A binder at this site has to cover aromatic and aliphatic side chains on the target's helices while also accommodating the charged groups and exposed loop backbone around them. The target is a gluconate 2-dehydrogenase subunit 3 family protein from an unclassified Microbulbifer.

Target sequence: MINRRKFIQGLATVGGTSLALTCTEQQALAAADIFFKSRRTDAYRARLFSIEQLTTLHKICFYLIPATDTPGAAETECHLFVDHYLTDCIEEQTQLKTKRLLHELEEGATARYGHPFIHLAPEQSVALLESLDTGIAPFNPDLQQDFRNLKFLVCLGYYTSFTGATRELAYQAIPGGFKGSVPLDQTGKAWGSLPRI

The starting minibinder has 82 residues and meets the target mainly through helices 1 and 3: SLSERLKLFKKMVKDLSEEVEGSELSEEQKKKYKKIQEEEKKIEEKAEKGDLSEEELEELEQEARKFLVKFIFFIQKNVTNQ

Folding the sequences together gives this model.
């Protein structure tokens, strides 16, 4: 099980990453301000990732920072924050590496379990993400750094989301794990979910 | 609501603080961490006073966001895996 403490420890090992090092505190603040203003008016539209890629990334967020008595990274829509940050602040080469990472995760899921990542059981999902994080089969080890860069972006989205979480919670934590067949709309929100207001 | 946002903010700070306090820091890093803790306390005191205008709430929100970004970068730069 991935918990918030283990996730944060992984951030400390991201030293030397070009993604994390090319991001300044000022750039991160500016990106967060723009993103969360757009969320207040429900105006954000994904620009980098396909709907399928957003669905994969949304499930990654669900396991990276799970909900507790407070919202997690899926409930705070960190998959949309990552789309925003990569689009506005990060060069195209790194954008493409992140798209490749999501593709390779789906390929690894099929190779190891015979099913797409979004259809895996919780235990299978966690095991596969841990393989990606440690750079072992079925993944090429160079994907480890790309995944660590992604975790940093999810962290930025999550910890800057405190003001948007109560208005942007489209649904609560999913009982029994992530429902991979729930379609997302063009804003990346799951259909059929109703926020508690 | 400010109450729900403050609850989430406190939880986030607790998560990040536990990571730092589980680590071995140099004396210089401890001094930086103490300044971060002082900044957190000031933000929480402002939020708990009440009677904040909409402008004051917006300013506090931006102050809190800046603080959390600073804290994340402190951890990324200074806290090692254990």
């Amino acid at each position: 099980m991935i918990n918030r403490r283990k996730f944060i420890q992984g951030l400390a090992t991201v030293g030397g990453t070009s993604l994390a090092l090319t991001c300044t505190e000022q750039q991160a603040l500016a990106a967060a301000d723009i993103f969360f203003k757009s969320r207040r008016t429900d105006a954000y539209r994904a620009r980098l990732f396909s709907i399928e890629q957003l669905t994969t990334l949304h499930k990654i967020c669900f396991y990276l920072i799970p909900a507790t008595d407070t919202p997690g990274a899926a409930e705070t829509e960190c998959h949309l924050f990552v789309d925003h940050y990569l689009t506005d602040c990060i060069e195209e080469q790194t954008q493409l590496k992140t798209k490749r990472l999501l593709h390779e995760l789906e390929e690894g899921a099929t190779a190891r379990y015979g099913h797409p990542f979004i259809h895996l059981a919780p235990e299978q999902s966690v095991a596969l993400l841990e393989s990606l994080d440690t750079g072992i089969a079925p993944f090429n080890p160079d994907l480890q750094q790309d995944f660590r860069n992604l975790k940093f972006l999810v962290c930025l989205g999550y910890y800057t989301s405190f003001t948007g979480a109560t208005r942007e919670l489209a649904y609560q934590a999913i009982p029994g794990g992530f429902k991979g067949s729930v379609p997302l709309d063009q804003t990346g929100k799951a259909w059929g979910s109703l926020p508690r207001i | 609501s400010l109450s729900e946002r403050l609850k989430l903010f406190k939880k986030m700070v607790k998560d990040l603080s536990e990571e730092v306090e589980g680590s071995e820091l140099s004396e210089e890093q401890k001094k930086k961490y103490k300044k971060i803790q002082e900044e957190e306390k000031k933000i929480e005191e402002k939020a708990e006073k009440g009677d904040l205008s909409e402008e004051e709430l917006e300013e506090l929100e931006q102050e809190a966001r800046k603080f959390l970004v600073k804290f994340i970068f402190f951890i990324q730069k200074n806290v090692t895996n254990q």

Every structure and binding outcome here is computed rather than measured. Each design edits the binder and is compared with the reference, the best sequence so far, initially the starting one.

## Design 1: position 12

What happens when Met12, in helix 1, is changed to Asn?

Result: The design ranks better and becomes the reference. Met12 touches the target's Tyr158, Tyr159 and Phe162, whereas Asn12 keeps only Tyr159. Elsewhere, binder Asp15 reaches target Tyr159, and binder Gln62 hydrogen-bonds to target Asp33. A small polar side chain may suit this spot despite its aromatic neighbors.

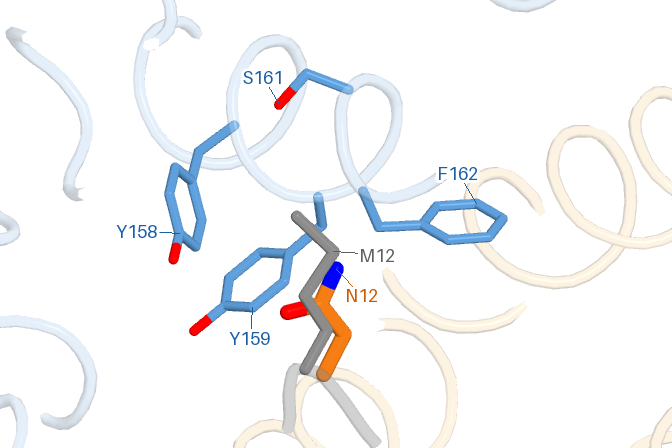
Met12 (gray) to Asn (orange), with target Tyr158, Tyr159 and Phe162 in blue. Dashes in these pictures mark polar contacts in a single prediction; some don't hold up in repeat predictions, and the text doesn't count them.

## Design 2: positions 16 and 82

How does Leu16 to Val in helix 1 fare alongside Gln82 to Met at the C-terminus?

Result: Predicted affinity decreases sharply. Val16 still meets target Tyr159, and neither residue at 82 has a lasting partner. Binder Arg5 and Ile75 lose target Thr163 and Leu11, respectively. Shorter, beta-branched valine may fit the helix poorly, but the edits are not separated.

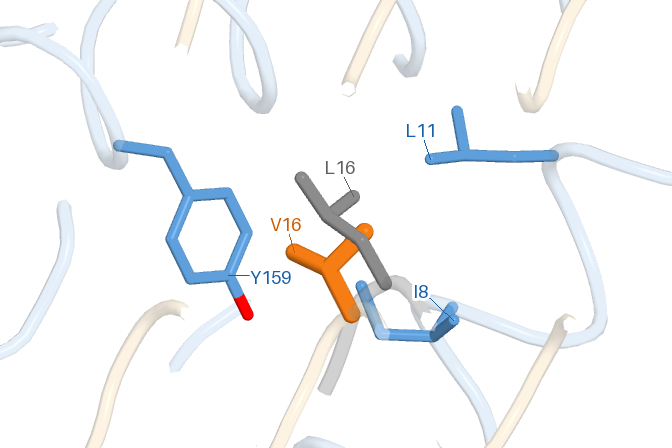
Leu16 to Val, with target Ile8, Leu11 and Tyr159.

## Design 3: position 12

What does Asn12 to Val do?

Result: It ranks far worse. Valine keeps target Tyr159 and adds Phe162, while binder Arg5 loses target Thr163. Extra nonpolar contact apparently fails to replace what the amide offers.

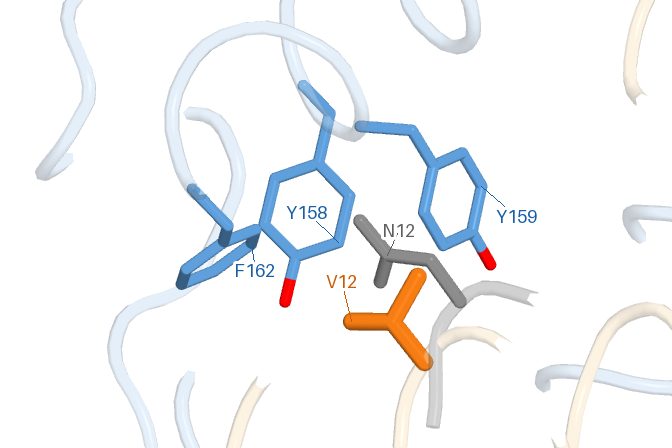
Asn12 to Val, beside target Tyr158, Tyr159 and Phe162.

## Design 4: positions 5 and 72

What follows from Arg5 to Tyr in helix 1 and Ile72 to Met in helix 3?

Result: The pair is computed to be unfavorable. Tyr5 retains arginine's contact with target Thr163, and Met72 adds target Cys155 and Tyr159 to Phe152 and Leu156. Contacts disappear elsewhere, including that of binder Ala64 with target Phe162. Neither edit can be blamed alone.

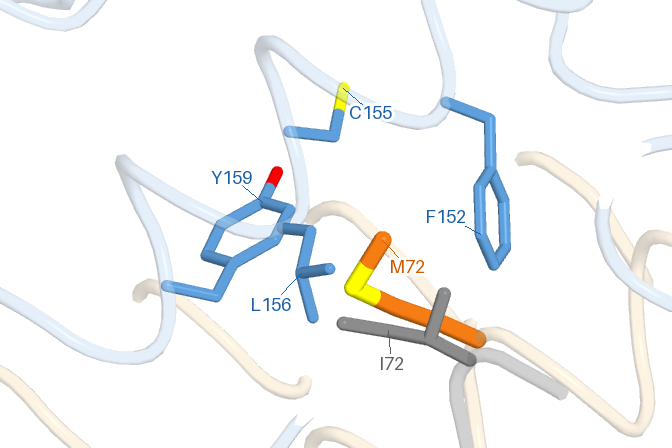
Ile72 to Met, among target Phe152, Cys155, Leu156 and Tyr159.

## Design 5: position 82

Does Gln82 to Lys alter the ranking?

Result: The ranking is about the same. Neither side chain engages the target steadily, so the added charge probably has little to act on.

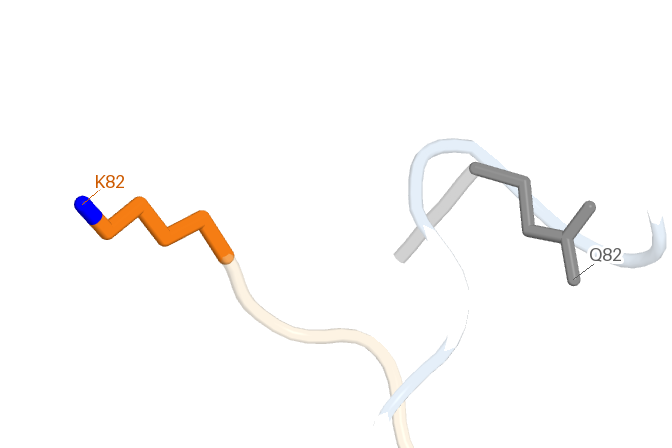
Gln82 to Lys, with the old binder overlaid on the new pose and no target residue near enough to draw.

## Design 6: positions 16 and 76

How do Leu16 to Ile and, in helix 3, Gln76 to Asn fare together?

Result: Predicted affinity decreases. Ile16 stays against target Tyr159. Asn76 keeps target Phe152 and gains a main-chain hydrogen bond with target Gly16, while binder Ile75 loses target Leu11. Beta branching at 16 is again a suspect, though the shortened residue 76 could also matter.

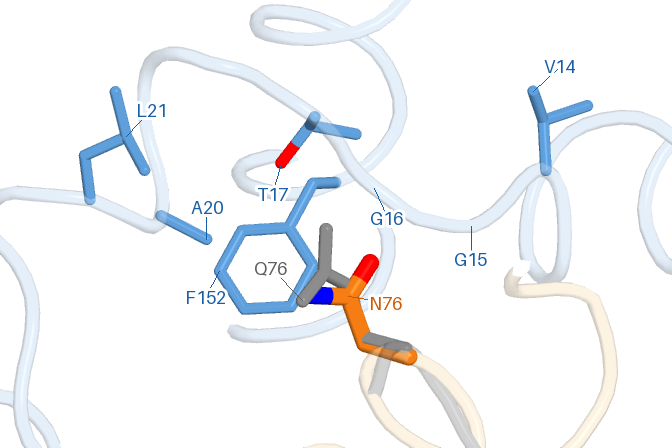
Gln76 to Asn, near target Gly16, Ala20 and Phe152.

## Design 7: position 65

What is the effect of Arg65 to Asn in helix 3?

Result: This edit is computed to be strongly unfavorable. Arginine lies along target Leu29, Ala32, Phe36 and Thr160, forms a salt bridge with Asp33 and hydrogen-bonds to the Thr160 backbone. Asparagine merely touches Thr160. The loss of reach and charge likely outweighs a new salt bridge between binder Glu61 and target Arg167.

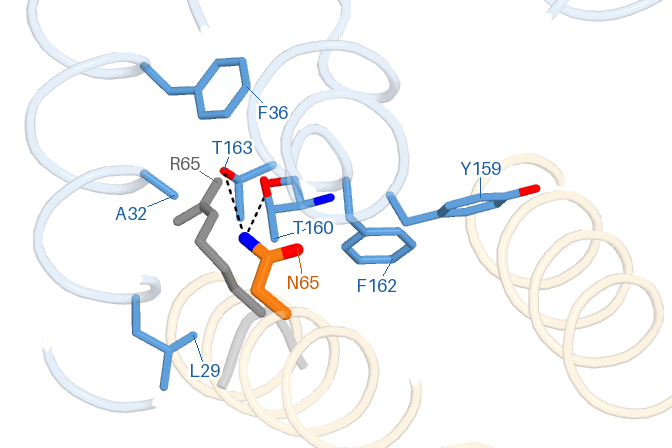
Arg65 to Asn, with target Leu29, Ala32, Phe36 and Thr160.

## Design 8: position 12

Where does Asn12 to Leu rank?

Result: It ranks worse than the reference. Leucine adds target Tyr158 to Tyr159, but binder Arg5 and Ile75 lose target Thr163 and Leu11. Methionine, valine and leucine all trail asparagine, suggesting that polarity matters more here than nonpolar coverage.

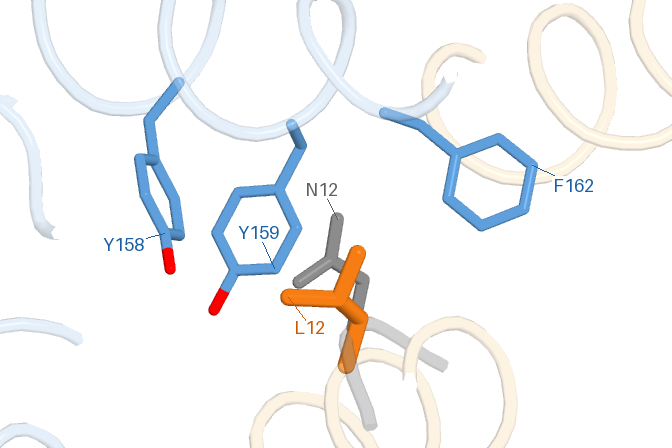
Asn12 to Leu, beside target Tyr158, Tyr159 and Phe162.

## Design 9: positions 64 and 72

What comes of Ala64 to Met with Ile72 to Leu, both in helix 3?

Result: Predicted affinity increases, and both edits join Asn12 in the new reference. Met64 offers target Phe162 a larger side chain than alanine does. Leu72 keeps target Phe152 and Leu156 and adds Leu11, Cys155 and Tyr159. Hydrogen bonds also appear from binder Lys11 to target Thr68 and Thr70. Better hydrophobic fit is plausible, but neither edit can take sole credit.

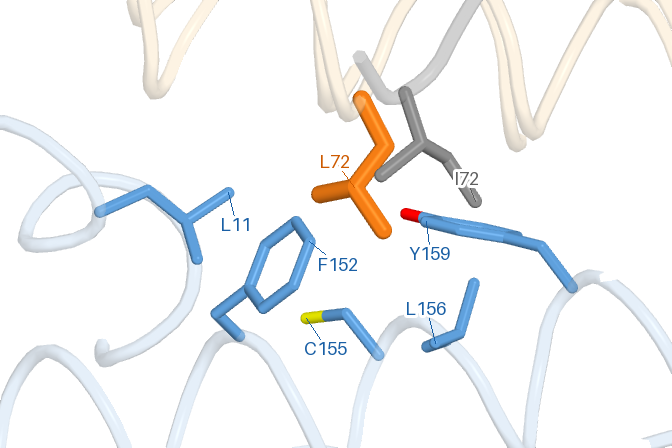
Ile72 to Leu, among target Leu11, Phe152, Cys155, Leu156 and Tyr159.

## Design 10: position 19

How does Glu19 to Val in helix 1 compare?

Result: Predicted affinity is essentially unchanged, so the reference stands. Glutamate touches target Gln9 and hydrogen-bonds to the backbone of Leu11 and Ala12, whereas valine simply rests against Ala12. Those bonds may gain little over bonds to water.

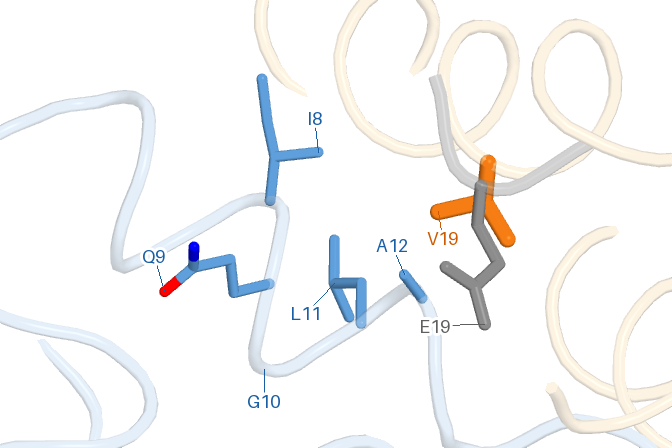
Glu19 to Val, along target Ile8 through Ala12.

## Design 11: positions 19 and 77

What if Glu19 to Val accompanies Lys77 to Asn in helix 3?

Result: The pair is computed to be neutral. Val19 now meets target Ile8 and Gln9, and Asn77 gives up lysine's contacts with target Ala20 and Leu21. Neither original side chain appears essential.

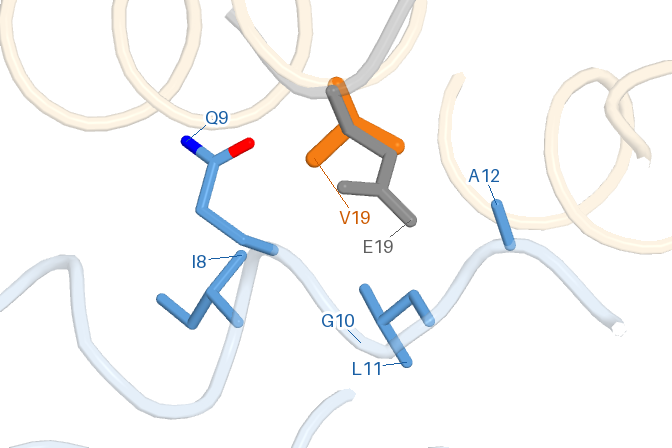
Glu19 to Val, with target Ile8, Gln9, Leu11 and Ala12.

## Design 12: positions 51 and 62

What do Asp51 to Gly in a loop and Gln62 to Thr in helix 3 do?

Result: The design ranks worse. Position 51 has no stable target partner either way, and Thr62 loses only a glancing contact with target Thr163, which hardly explains the outcome. Binder Leu72, Gln76 and Asn81 also lose interactions, perhaps through a change in flexibility or helix geometry.

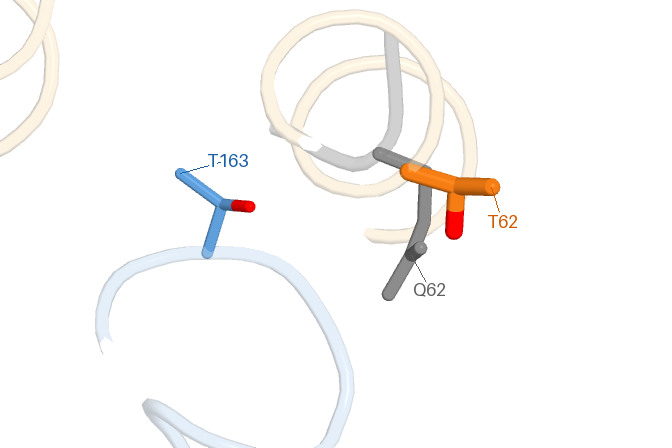
Gln62 to Thr, near target Thr163.

## Design 13: positions 58 and 76

How do Glu58 to Asp and Gln76 to Glu, both in helix 3, affect the prediction?

Result: Predicted affinity holds about level. Position 58 stays out of steady contact. Glu76 still touches target Ala20 and Phe152 and hydrogen-bonds to Ser18, but drops glutamine's other bonds, including one to Asn149. What remains may be sufficient.

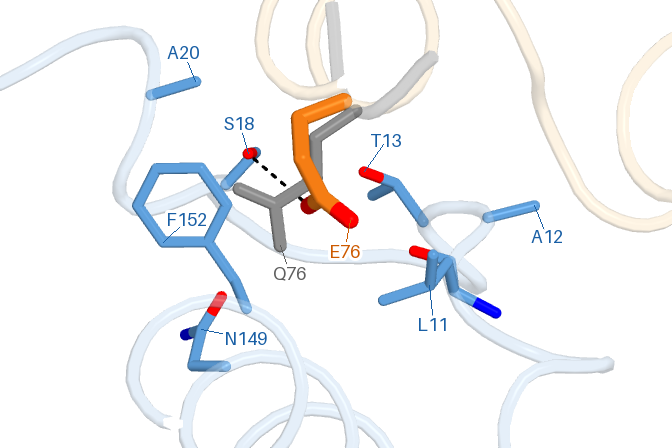
Gln76 to Glu, with target Ser18, Ala20, Asn149 and Phe152.

## Design 14: positions 5 and 80

What happens with Arg5 to Met and, in the terminal loop, Thr80 to Phe?

Result: The design ranks about the same. Met5 removes a positive charge near target Arg167 and meets Phe162. Phe80, like threonine, only grazes target Ala12 and Thr13. Contacts lost by binder Leu72 and Asn81 may offset any benefit.

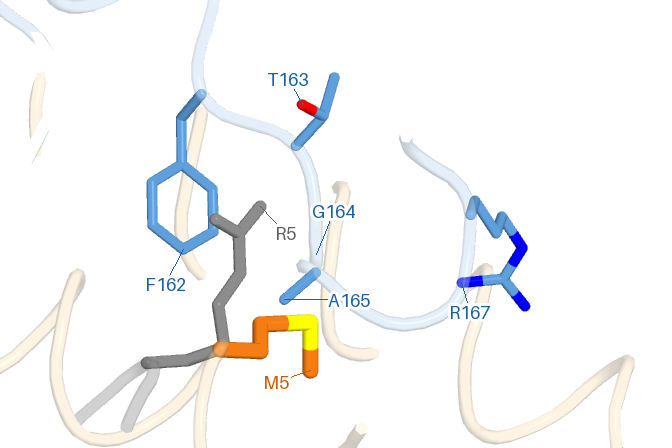
Arg5 to Met, near target Phe162, Thr163 and Arg167.

## Design 15: positions 5 and 72

Where does Arg5 to Gln with Leu72 to Ala rank?

Result: It ranks worse. Gln5 likewise removes the charge near target Arg167, and touches Phe162 and Thr163. Ala72 only brushes target Leu11, Phe152 and Leu156, and loses Cys155 and Tyr159. Underfilling this hydrophobic patch is the likelier cause, although it is not tested alone.

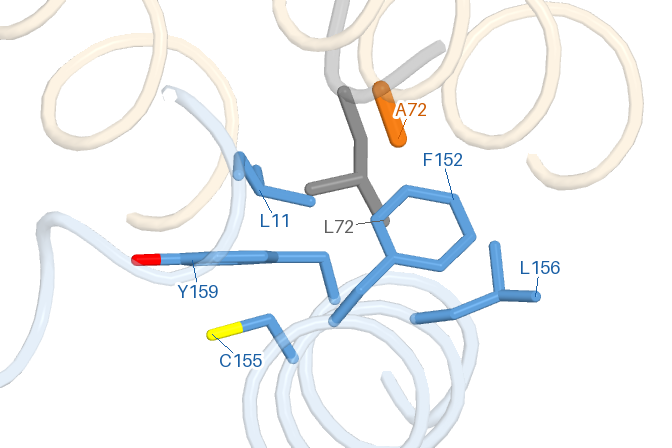
Leu72 to Ala, among target Leu11, Phe152, Cys155, Leu156 and Tyr159.

## Design 16: position 70

What does Lys70 to Asn in helix 3 change?

Result: Predicted affinity stays much the same. Contact with target Glu25 becomes marginal, but binder Lys77 forms a salt bridge with that residue, possibly compensating.

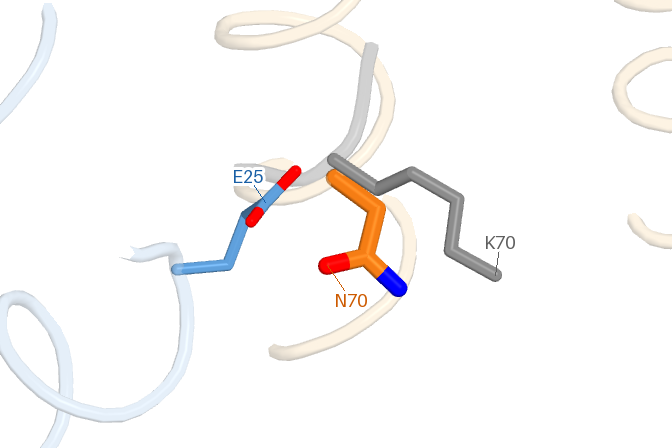
Lys70 to Asn, beside target Glu25.

## Design 17: position 76

How does Gln76 to Glu fare alone?

Result: The edit is computed to be neutral. Glutamate again keeps target Ser18, Ala20 and Phe152 as partners, suggesting that glutamine's wider hydrogen-bond network is dispensable.

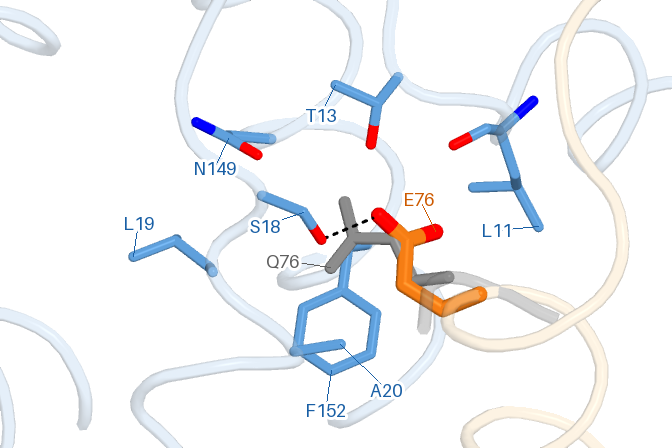
Gln76 to Glu, with target Thr13, Ser18, Leu19, Ala20, Asn149 and Phe152.

## What the predictions favor

Design 9 is the best overall and ranks far better than the start, carrying Met12 to Asn, Ala64 to Met and Ile72 to Leu.

Final sequence: SLSERLKLFKKNVKDLSEEVEGSELSEEQKKKYKKIQEEEKKIEEKAEKGDLSEEELEELEQEMRKFLVKFLFFIQKNVTNQ

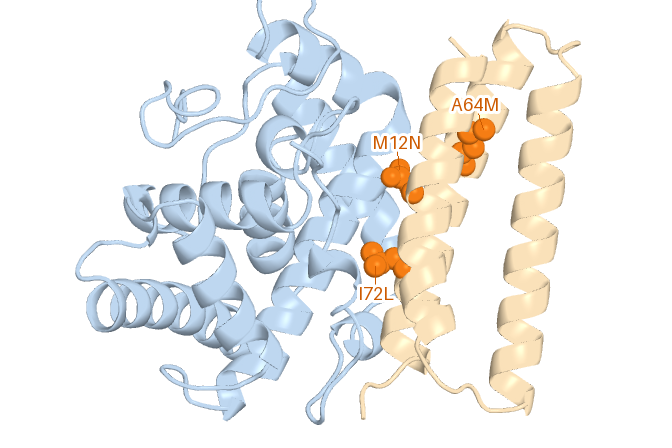
The final complex, with the target pale blue, the binder pale orange and side chains that differ from the start as orange spheres.

The predictions favor a hydrophobic face on helix 3, with Met64 against target Phe162 and Leu72 among target Phe152, Leu156 and Tyr159, two choices supported as a pair. Binder Leu68, Val69 and Phe73 complete that face in the model but are never varied. Position 65 favors long, positive arginine, which reaches target Asp33. On helix 1, the preferred residues beside target Tyr159 are Leu16 and polar Asn12, which also hydrogen-bonds to the target's Arg5 in the final model.

Binder positions 19, 58, 70, 77, 80 and 82 each tolerate a substitution without predicted gain, and 76 accepts glutamate. The predictions argue most clearly against nonpolar residues at 12 and a short, neutral one at 65. Less certainly, because the edits come in pairs, they discourage beta branching at 16, alanine at 72, and glycine at 51 combined with threonine at 62.